Designing a nanobody against a Rhodobacterales aldolase

The surface that the binder covers is mostly helical, with a short piece of strand and some loop residues alongside. It mixes aromatic and aliphatic side chains with histidines, arginines and lysines. It belongs to 2,4-dihydroxyhept-2-ene-1,7-dioic acid aldolase from Rhodobacterales, and the sequence here may be just one domain of that protein. All structures and outcomes below are computed predictions, and none has been measured.

Target sequence: MNARATLETEKGSRYMAALCHHFGRKLETGLDGGSGWINFPFGRCELLATDSTLNLRVAAQTAPELGKLKGVVTSHLERFAFRENPQLEWIGAPQGDGPTDLDQ

Starting nanobody (VHH, 120 residues): QLQLVESGGGLVQPGGSLRLSCEASGFTPDDGISAWYRQAPGKQRELVAFIYYSGFIDYADSVKGRFTISRDNAKNTVYLQMNSLRPEDTAIYYCAKEEPTEDLSLKRYWGKGTPVTVSS

Co-folded model of the target and the binder:
Amino acid sequence: MNARATLETEKGSRYMAALCHHFGRKLETGLDGGSGWINFPFGRCELLATDSTLNLRVAAQTAPELGKLKGVVTSHLERFAFRENPQLEWIGAPQGDGPTDLDQ
Amino acid sequence: QLQLVESGGGLVQPGGSLRLSCEASGFTPDDGISAWYRQAPGKQRELVAFIYYSGFIDYADSVKGRFTISRDNAKNTVYLQMNSLRPEDTAIYYCAKEEPTEDLSLKRYWGKGTPVTVSS
Repeated sequence: MNARATLETEKGSRYMAALCHHFGRKLETGLDGGSGWINFPFGRCELLATDSTLNLRVAAQTAPELGKLKGVVTSHLERFAFRENPQLEWIGAPQGDGPTDLDQ
Repeated sequence: QLQLVESGGGLVQPGGSLRLSCEASGFTPDDGISAWYRQAPGKQRELVAFIYYSGFIDYADSVKGRFTISRDNAKNTVYLQMNSLRPEDTAIYYCAKEEPTEDLSLKRYWGKGTPVTVSS
């Protein structure tokens, strides 16, 4: 099960590095040029920074685990990027167009 | 019982300084985030500064260079040193703790707030 989100920002590499560095204290992470990744116990997050975007993909085996991944990545990215007041919207979740029953 | 108690607020003249303290009780020494928020009359509560347990720190642009967040882990206390205070810094200041859940998401807990008034 997969989901993706894009943040429009010129600071994508900075936020990617902050995420990978923070989680790399306890988890396996990597950075290679404009790409990064984080291995969580419940799934994997992949990041791609361009000059104008930060692109995120999360993968997990179950919908509850995918929800945890989205929550973790969102809450930390919102902190690191708080001066830009980011609004992440995840696409590719099991729920379609209508309102979803997401963790709060 | 989890509790955050702010102190050090008050009335101060423009250009003055205050040091806010936030004493945490019931929280374990942690790997989460301590933060200061403020809410001016008629405005939404806004993040002022935060510190991750690991030492990562950042500030709102409006206070950068004037405010300093710090932490004393032995006292489970977080400080906000506020220098060069301006009338627009007038607000109720709230301490917050953001604790990781089992899925590593953050859950936020609030203090009661301490009022700061910057006025001649």

Numbering runs sequentially along each chain, without an antibody scheme. Mutations are always in the binder, whose variable loops are CDR1, CDR2 and CDR3. Each design is made from the best so far, called the template, and compared with it.

1. S54T and F56Y, both in CDR2, score below the starting template. They add a methyl group and a ring hydroxyl, respectively. Neither version is placed reliably on the target, so contacts cannot explain the difference.

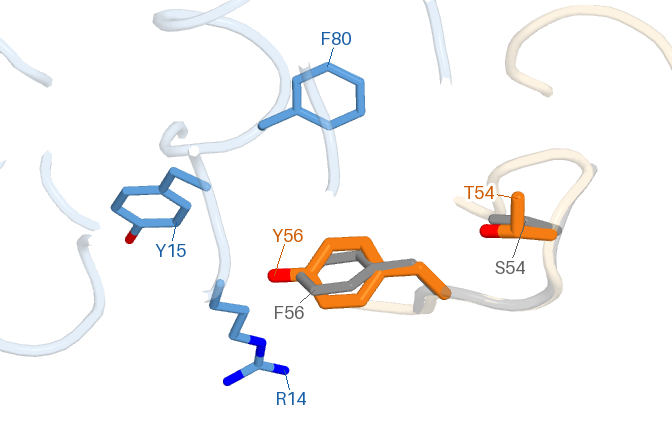
S54T and F56Y near target R14, Y15 and F80, with the old binder overlaid on the new pose, old side chains in gray, new ones in orange and target residues in blue. In every panel, a dashed line is a polar contact in that particular model; some don't hold up in repeat predictions, and the text doesn't count them.

2. With D31Y, F50Y and S105T, one in each CDR, predicted affinity decreases. All three side chains grow and a negative charge is lost, but the binding mode stays uncertain.

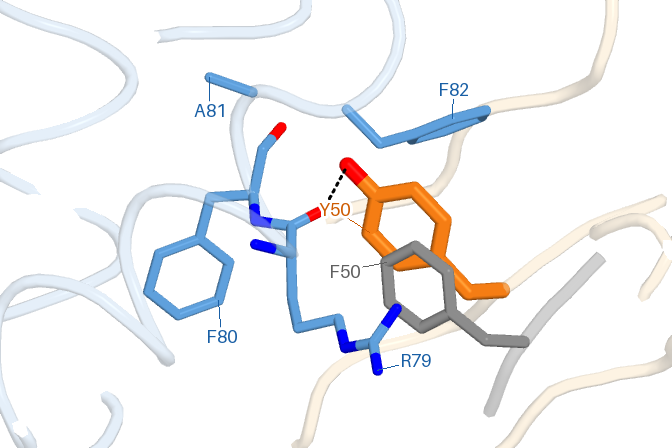
F50Y with target R79, F80, A81 and F82.

3. The predicted effect of E98H and L106F in CDR3 is negative. Rings replace an acid and an aliphatic side chain, again without giving a pose firm enough to interpret.

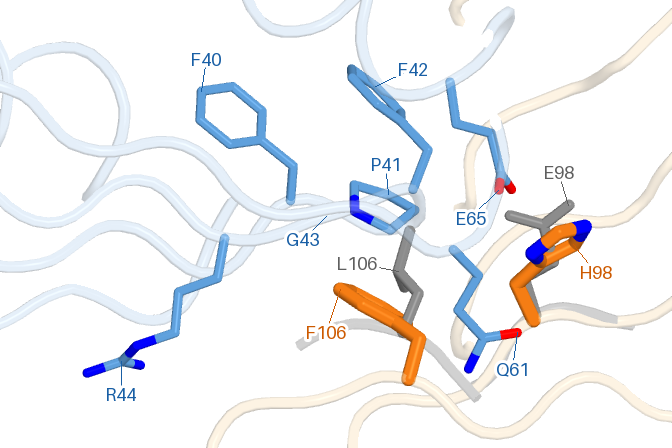
E98H and L106F near target F40, P41 and F42, with the old binder overlaid on the new pose.

4. D58V in CDR2 and E98W in CDR3 are inferior by the score. Trading two acids for hydrophobic residues leaves the placement unresolved, and the starting sequence remains the template.

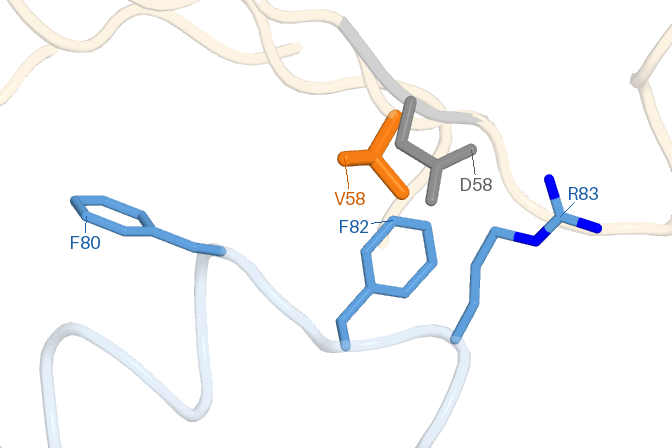
D58V near target F80, F82 and R83, with the old binder overlaid on the new pose.

5. With S54E in CDR2 and P100I in CDR3, predicted affinity increases. A defined pose emerges, in which I100 lies against target H22, F23 and K26, while E54 has no consistent partner. Isoleucine offers a branched nonpolar surface and lifts proline's backbone constraint, making it the likelier contributor, although it is not tested alone. Both mutations carry forward.

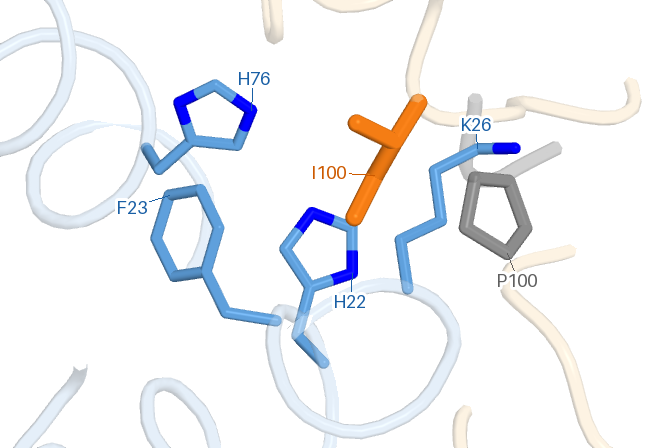
P100I near target H22, F23, K26 and H76, with the old binder overlaid on the new pose.

6. G55D in CDR2 and S105G in CDR3 score above the template. Position 55 makes no lasting contact in either form, and position 105 only grazes target H76. Elsewhere, binder Y53 gains packing against target H22, and binder E102 a salt bridge to target K26. The benefit may therefore be indirect, through loop shape. Both mutations are kept.

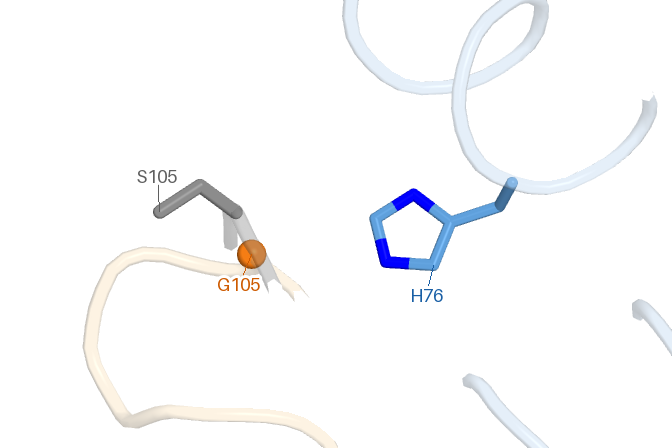
S105G beside target H76.

7. Y52S and E54G in CDR2, with L104F in CDR3, are predicted to be strongly advantageous. F104 keeps leucine's contacts with target L27, F40 and F42 and its backbone hydrogen bond to target H76, and also reaches target P41 and V72. The ring plausibly fills this hydrophobic patch better. Position 52 keeps target F80 but loses A18, and position 54 gives up its hydrogen bond and packing with target H21. Binder I33 now meets target H22 and R79, and framework L47 meets the same arginine, while the two contacts gained in design 6 disappear. The three mutations share the credit and define the new template.

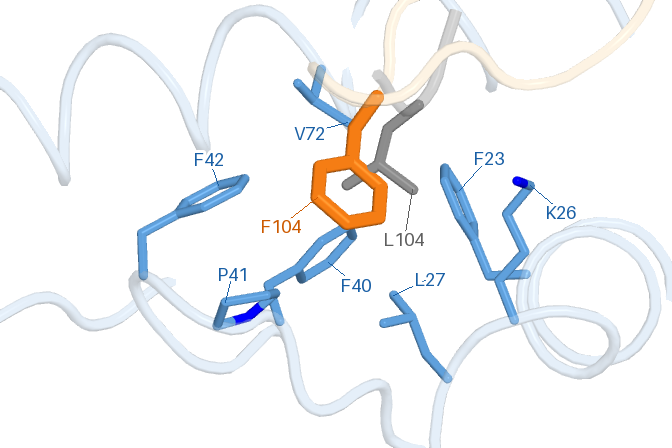
L104F among target L27, F40, P41, F42 and V72.

8. D30E, Y59F and E98R, one per CDR, score far below the template. In the template, D30 and E98 form salt bridges with target R25 and R79, respectively, and Y59 has a backbone hydrogen bond to target R83. The mutant no longer docks convincingly. Charge reversal at 98 is the most plausible cause, since it would set arginine against arginine.

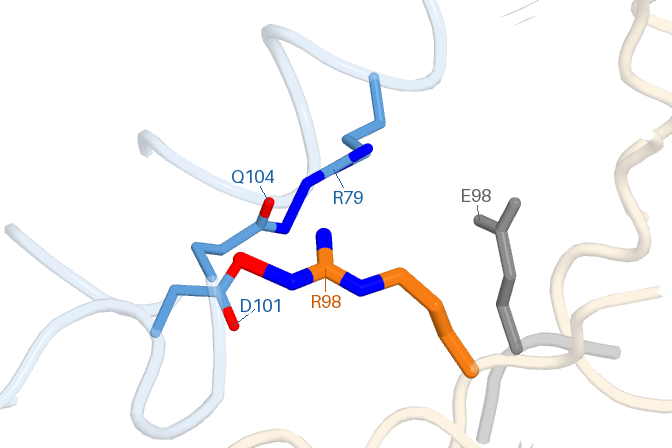
E98R with target R79, D101 and Q104.

9. With F50Y and F56W in CDR2, predicted affinity decreases sharply. F56 lies across target R14, Y15, A18 and F80, whereas tryptophan retains only R14. Y50 keeps target F80 and F82 but loses R79, as binder I33 and L47 also do, and the bridge from binder D31 to target R25 breaks. New CDR3 backbone hydrogen bonds to target K26 and K68 do not compensate. The larger side chains may unseat this face of the binder.

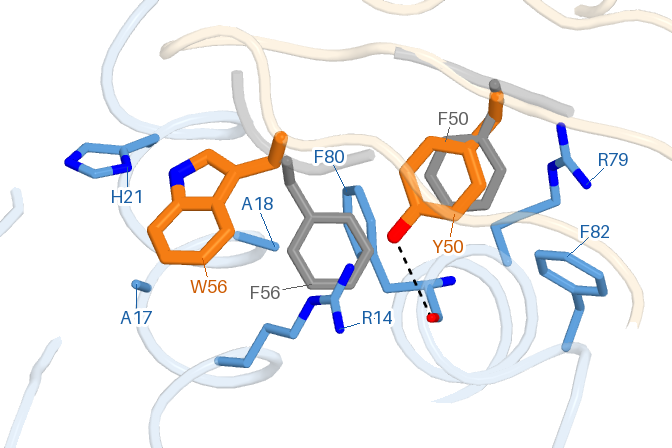
F50Y and F56W with target R14, A18, R79, F80 and F82.

10. G54D in CDR2 and F104Y in CDR3 have a strongly negative predicted effect. D54 gains a hydrogen bond and packing with target H21, Y104 keeps all of phenylalanine's contacts, and binder S52 loses target F80. These changes hardly explain so large a drop. Burying a hydroxyl among nonpolar residues may be costly, or CDR2 may need glycine's flexibility.

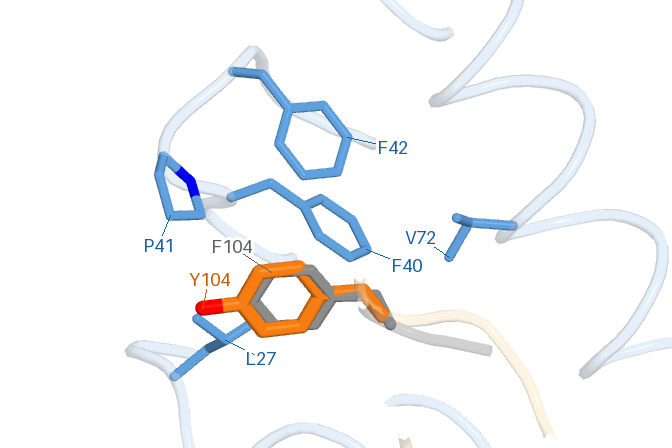
F104Y among target L27, F40, P41, F42 and V72.

11. S52T in CDR2 and T101G in CDR3 are predicted to be damaging. Threonine touches target F80 as serine does, and position 101 has no regular partner either way. Binder Y53 loses target H21, while D30 gains a backbone hydrogen bond to target R25. The loops may shift, but the contacts offer no clear cause.

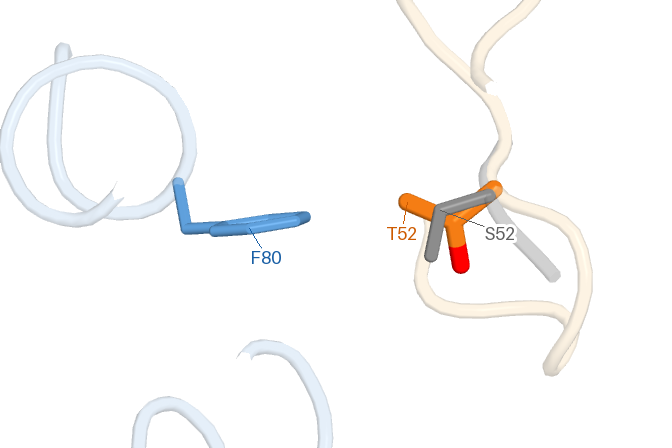
S52T beside target F80.

12. S34N in CDR1, with Y53A and F56V in CDR2, scores below the template. Position 34 stays out of steady contact, and A53 still touches target H21 and R25. V56 keeps target A18 but loses R14, Y15 and F80, suggesting that valine is too short to span this patch. Binder D31 also loses its bridge to target R25, and I33 its contact with target R79.

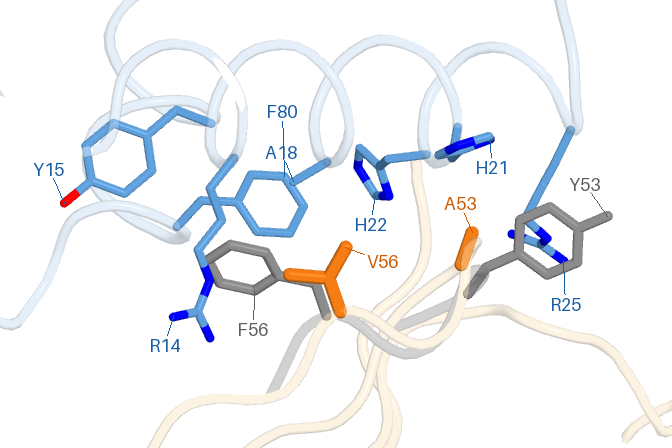
Y53A and F56V with target R14, Y15, A18, H21, R25 and F80.

13. The design with D31E, Y59I and F104W, one per CDR, is inferior by the score. The salt bridge from position 31 moves from target R25 to K26, and position 59 loses its backbone hydrogen bond to target R83. W104 gains target K26 but loses F40, so the bigger ring appears to sit differently in the hydrophobic patch. Any of these could contribute.

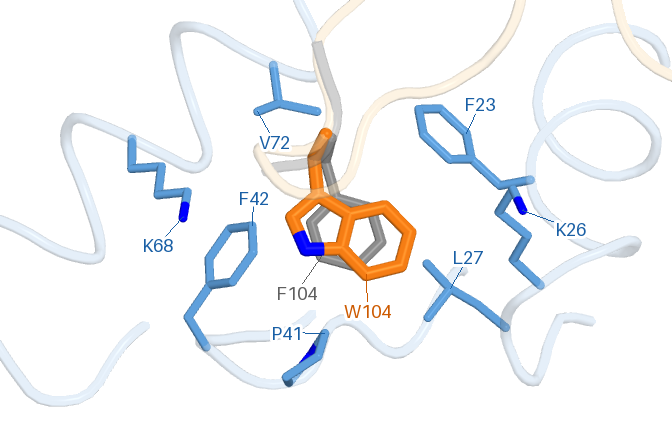
F104W among target K26, L27, P41, F42 and V72.

14. D30W and I33Q in CDR1 are predicted to be highly damaging. Tryptophan forfeits the salt bridge to target R25 and finds no stable substitute. I33 rests on target H22, R79 and F80, but glutamine keeps only H22, adding a hydrogen bond to it. Lost charge pairing and nonpolar packing seem to outweigh the new polar links, which include binder Y37 to target R79 and binder D58 to target K11.

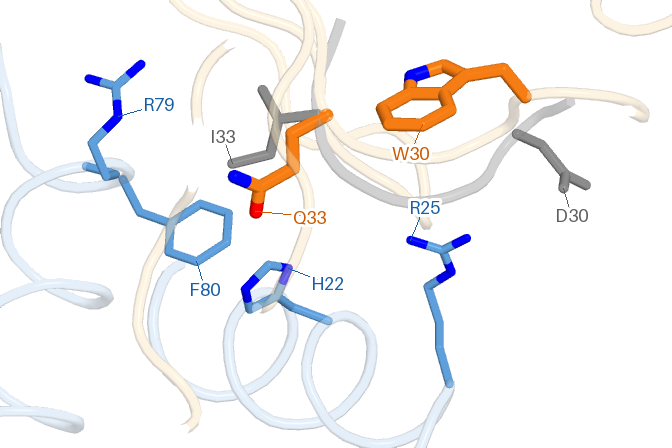
D30W and I33Q with target H22, R25, R79 and F80.

15. For P29D in CDR1 and F56W in CDR2, predicted affinity decreases steeply. D29 forms a salt bridge with target R25, which proline only brushes, but W56 holds only target A18. Binder I33 loses target F80, L47 loses target R79, and F104 loses its backbone hydrogen bond to target H76. As in design 9, tryptophan covers less than phenylalanine, which suggests a poor fit.

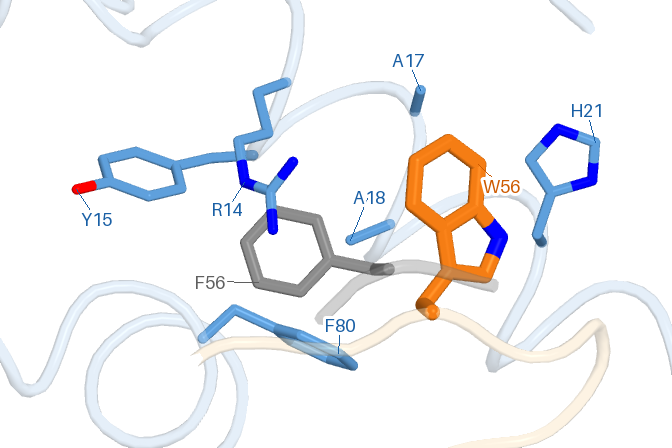
F56W with target R14, Y15, A18 and F80.

16. F56V in CDR2 and F104Y in CDR3 score far below the template. Valine again reaches only target A18. Y104 keeps its packing but loses the backbone hydrogen bond to target H76, and binder I33 and F50 both lose target R79. Each mutation has appeared in another inferior design, which casts suspicion on both without separating them.

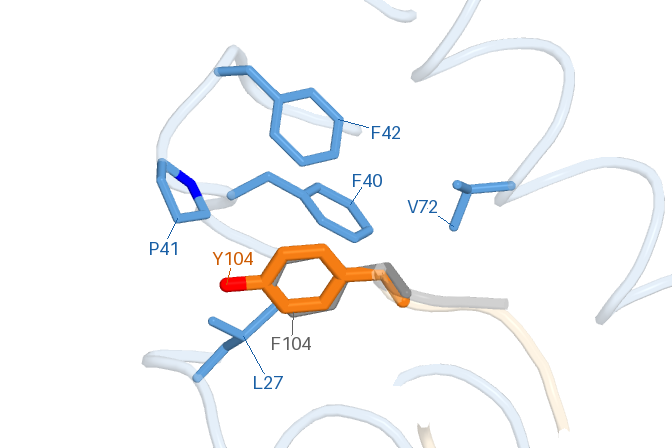
F104Y with target L27, F40, P41, F42 and V72.

17. The predicted effect of P29S in CDR1, with G54E and F56V in CDR2, is strongly negative. S29 has no steady partner, and V56 keeps target A18 and F80 but loses R14 and Y15. E54 meets target H21 while binder Y53 leaves it. New polar links to target R25, K26 and R79 apparently cannot replace the lost aromatic packing.

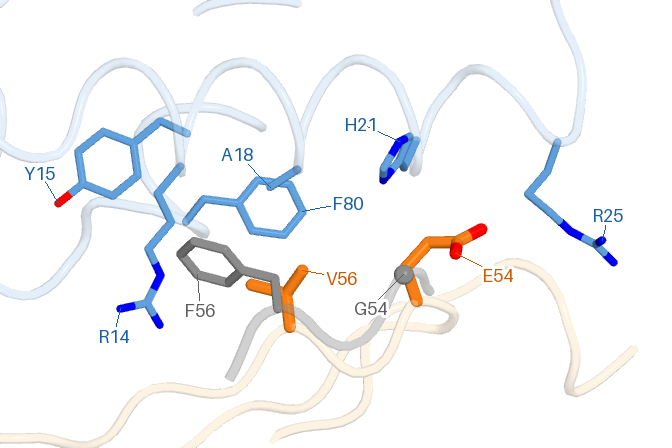
G54E and F56V with target R14, Y15, A18, H21 and F80.

18. S34N, S52T and F104L, one per CDR, are far inferior by the score. Position 34 still makes no steady contact, and T52 retains target F80. L104 loses only target P41, while binder D58 and K64 gain contacts with target K11 and R83, respectively. The result fits a preference for phenylalanine at 104, but the contacts explain its size poorly, and both other mutations also occur in inferior designs.

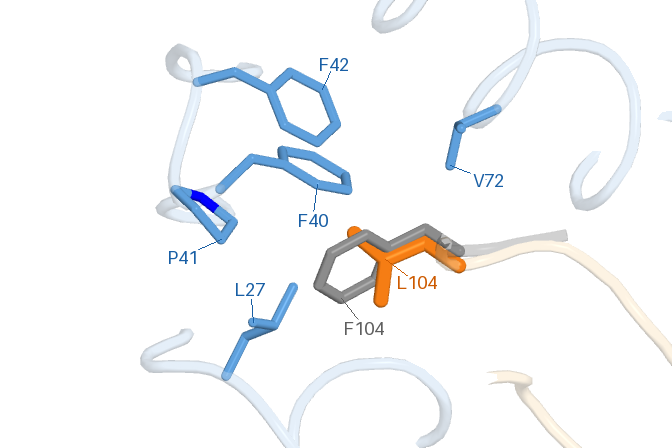
F104L among target L27, F40, P41, F42 and V72.

Design 7 is the best overall, scoring far above the start with a confidently predicted interface. It differs from the start by Y52S, S54G, G55D, P100I, L104F and S105G.

Final sequence: QLQLVESGGGLVQPGGSLRLSCEASGFTPDDGISAWYRQAPGKQRELVAFISYGDFIDYADSVKGRFTISRDNAKNTVYLQMNSLRPEDTAIYYCAKEEITEDFGLKRYWGKGTPVTVSS

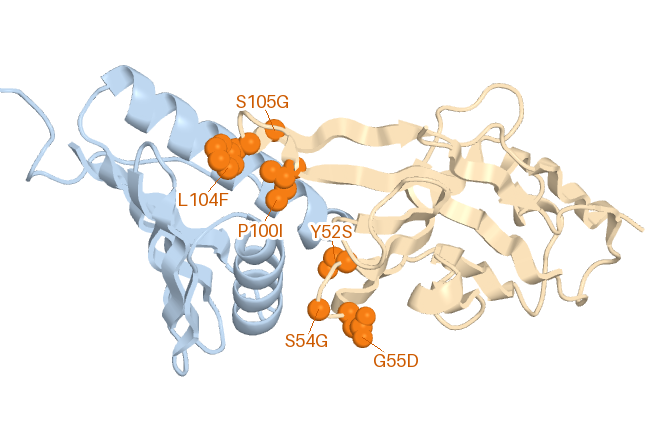
The whole final complex, with the target in pale blue, the binder in pale orange and side chains that differ from the start as orange spheres.

The predictions favor well-fitted hydrophobic side chains, though every preference is inferred from mutations made in groups. In CDR3, phenylalanine at 104 covers target L27, F40, P41, F42 and V72, and isoleucine at 100 meets target H22, F23 and K26. In CDR2, phenylalanine at 56 spans target R14, Y15, A18 and F80, accompanied by small residues, serine at 52 and glycine at 54. Binder I33, L47 and F50 supply nonpolar packing around target R79, F80 and F82.

They also favor acids facing the target's arginines: binder D30 and D31 for R25, E98 for R79, and D58 and D61 for R83. They disfavor designs that reverse the charge at 98, remove the acid at 30 and make 33 polar, put valine or tryptophan at 56, or replace F104 with tyrosine, tryptophan or leucine. On this surface, an extra hydrogen bond or salt bridge is not expected to pay for disrupted hydrophobic packing.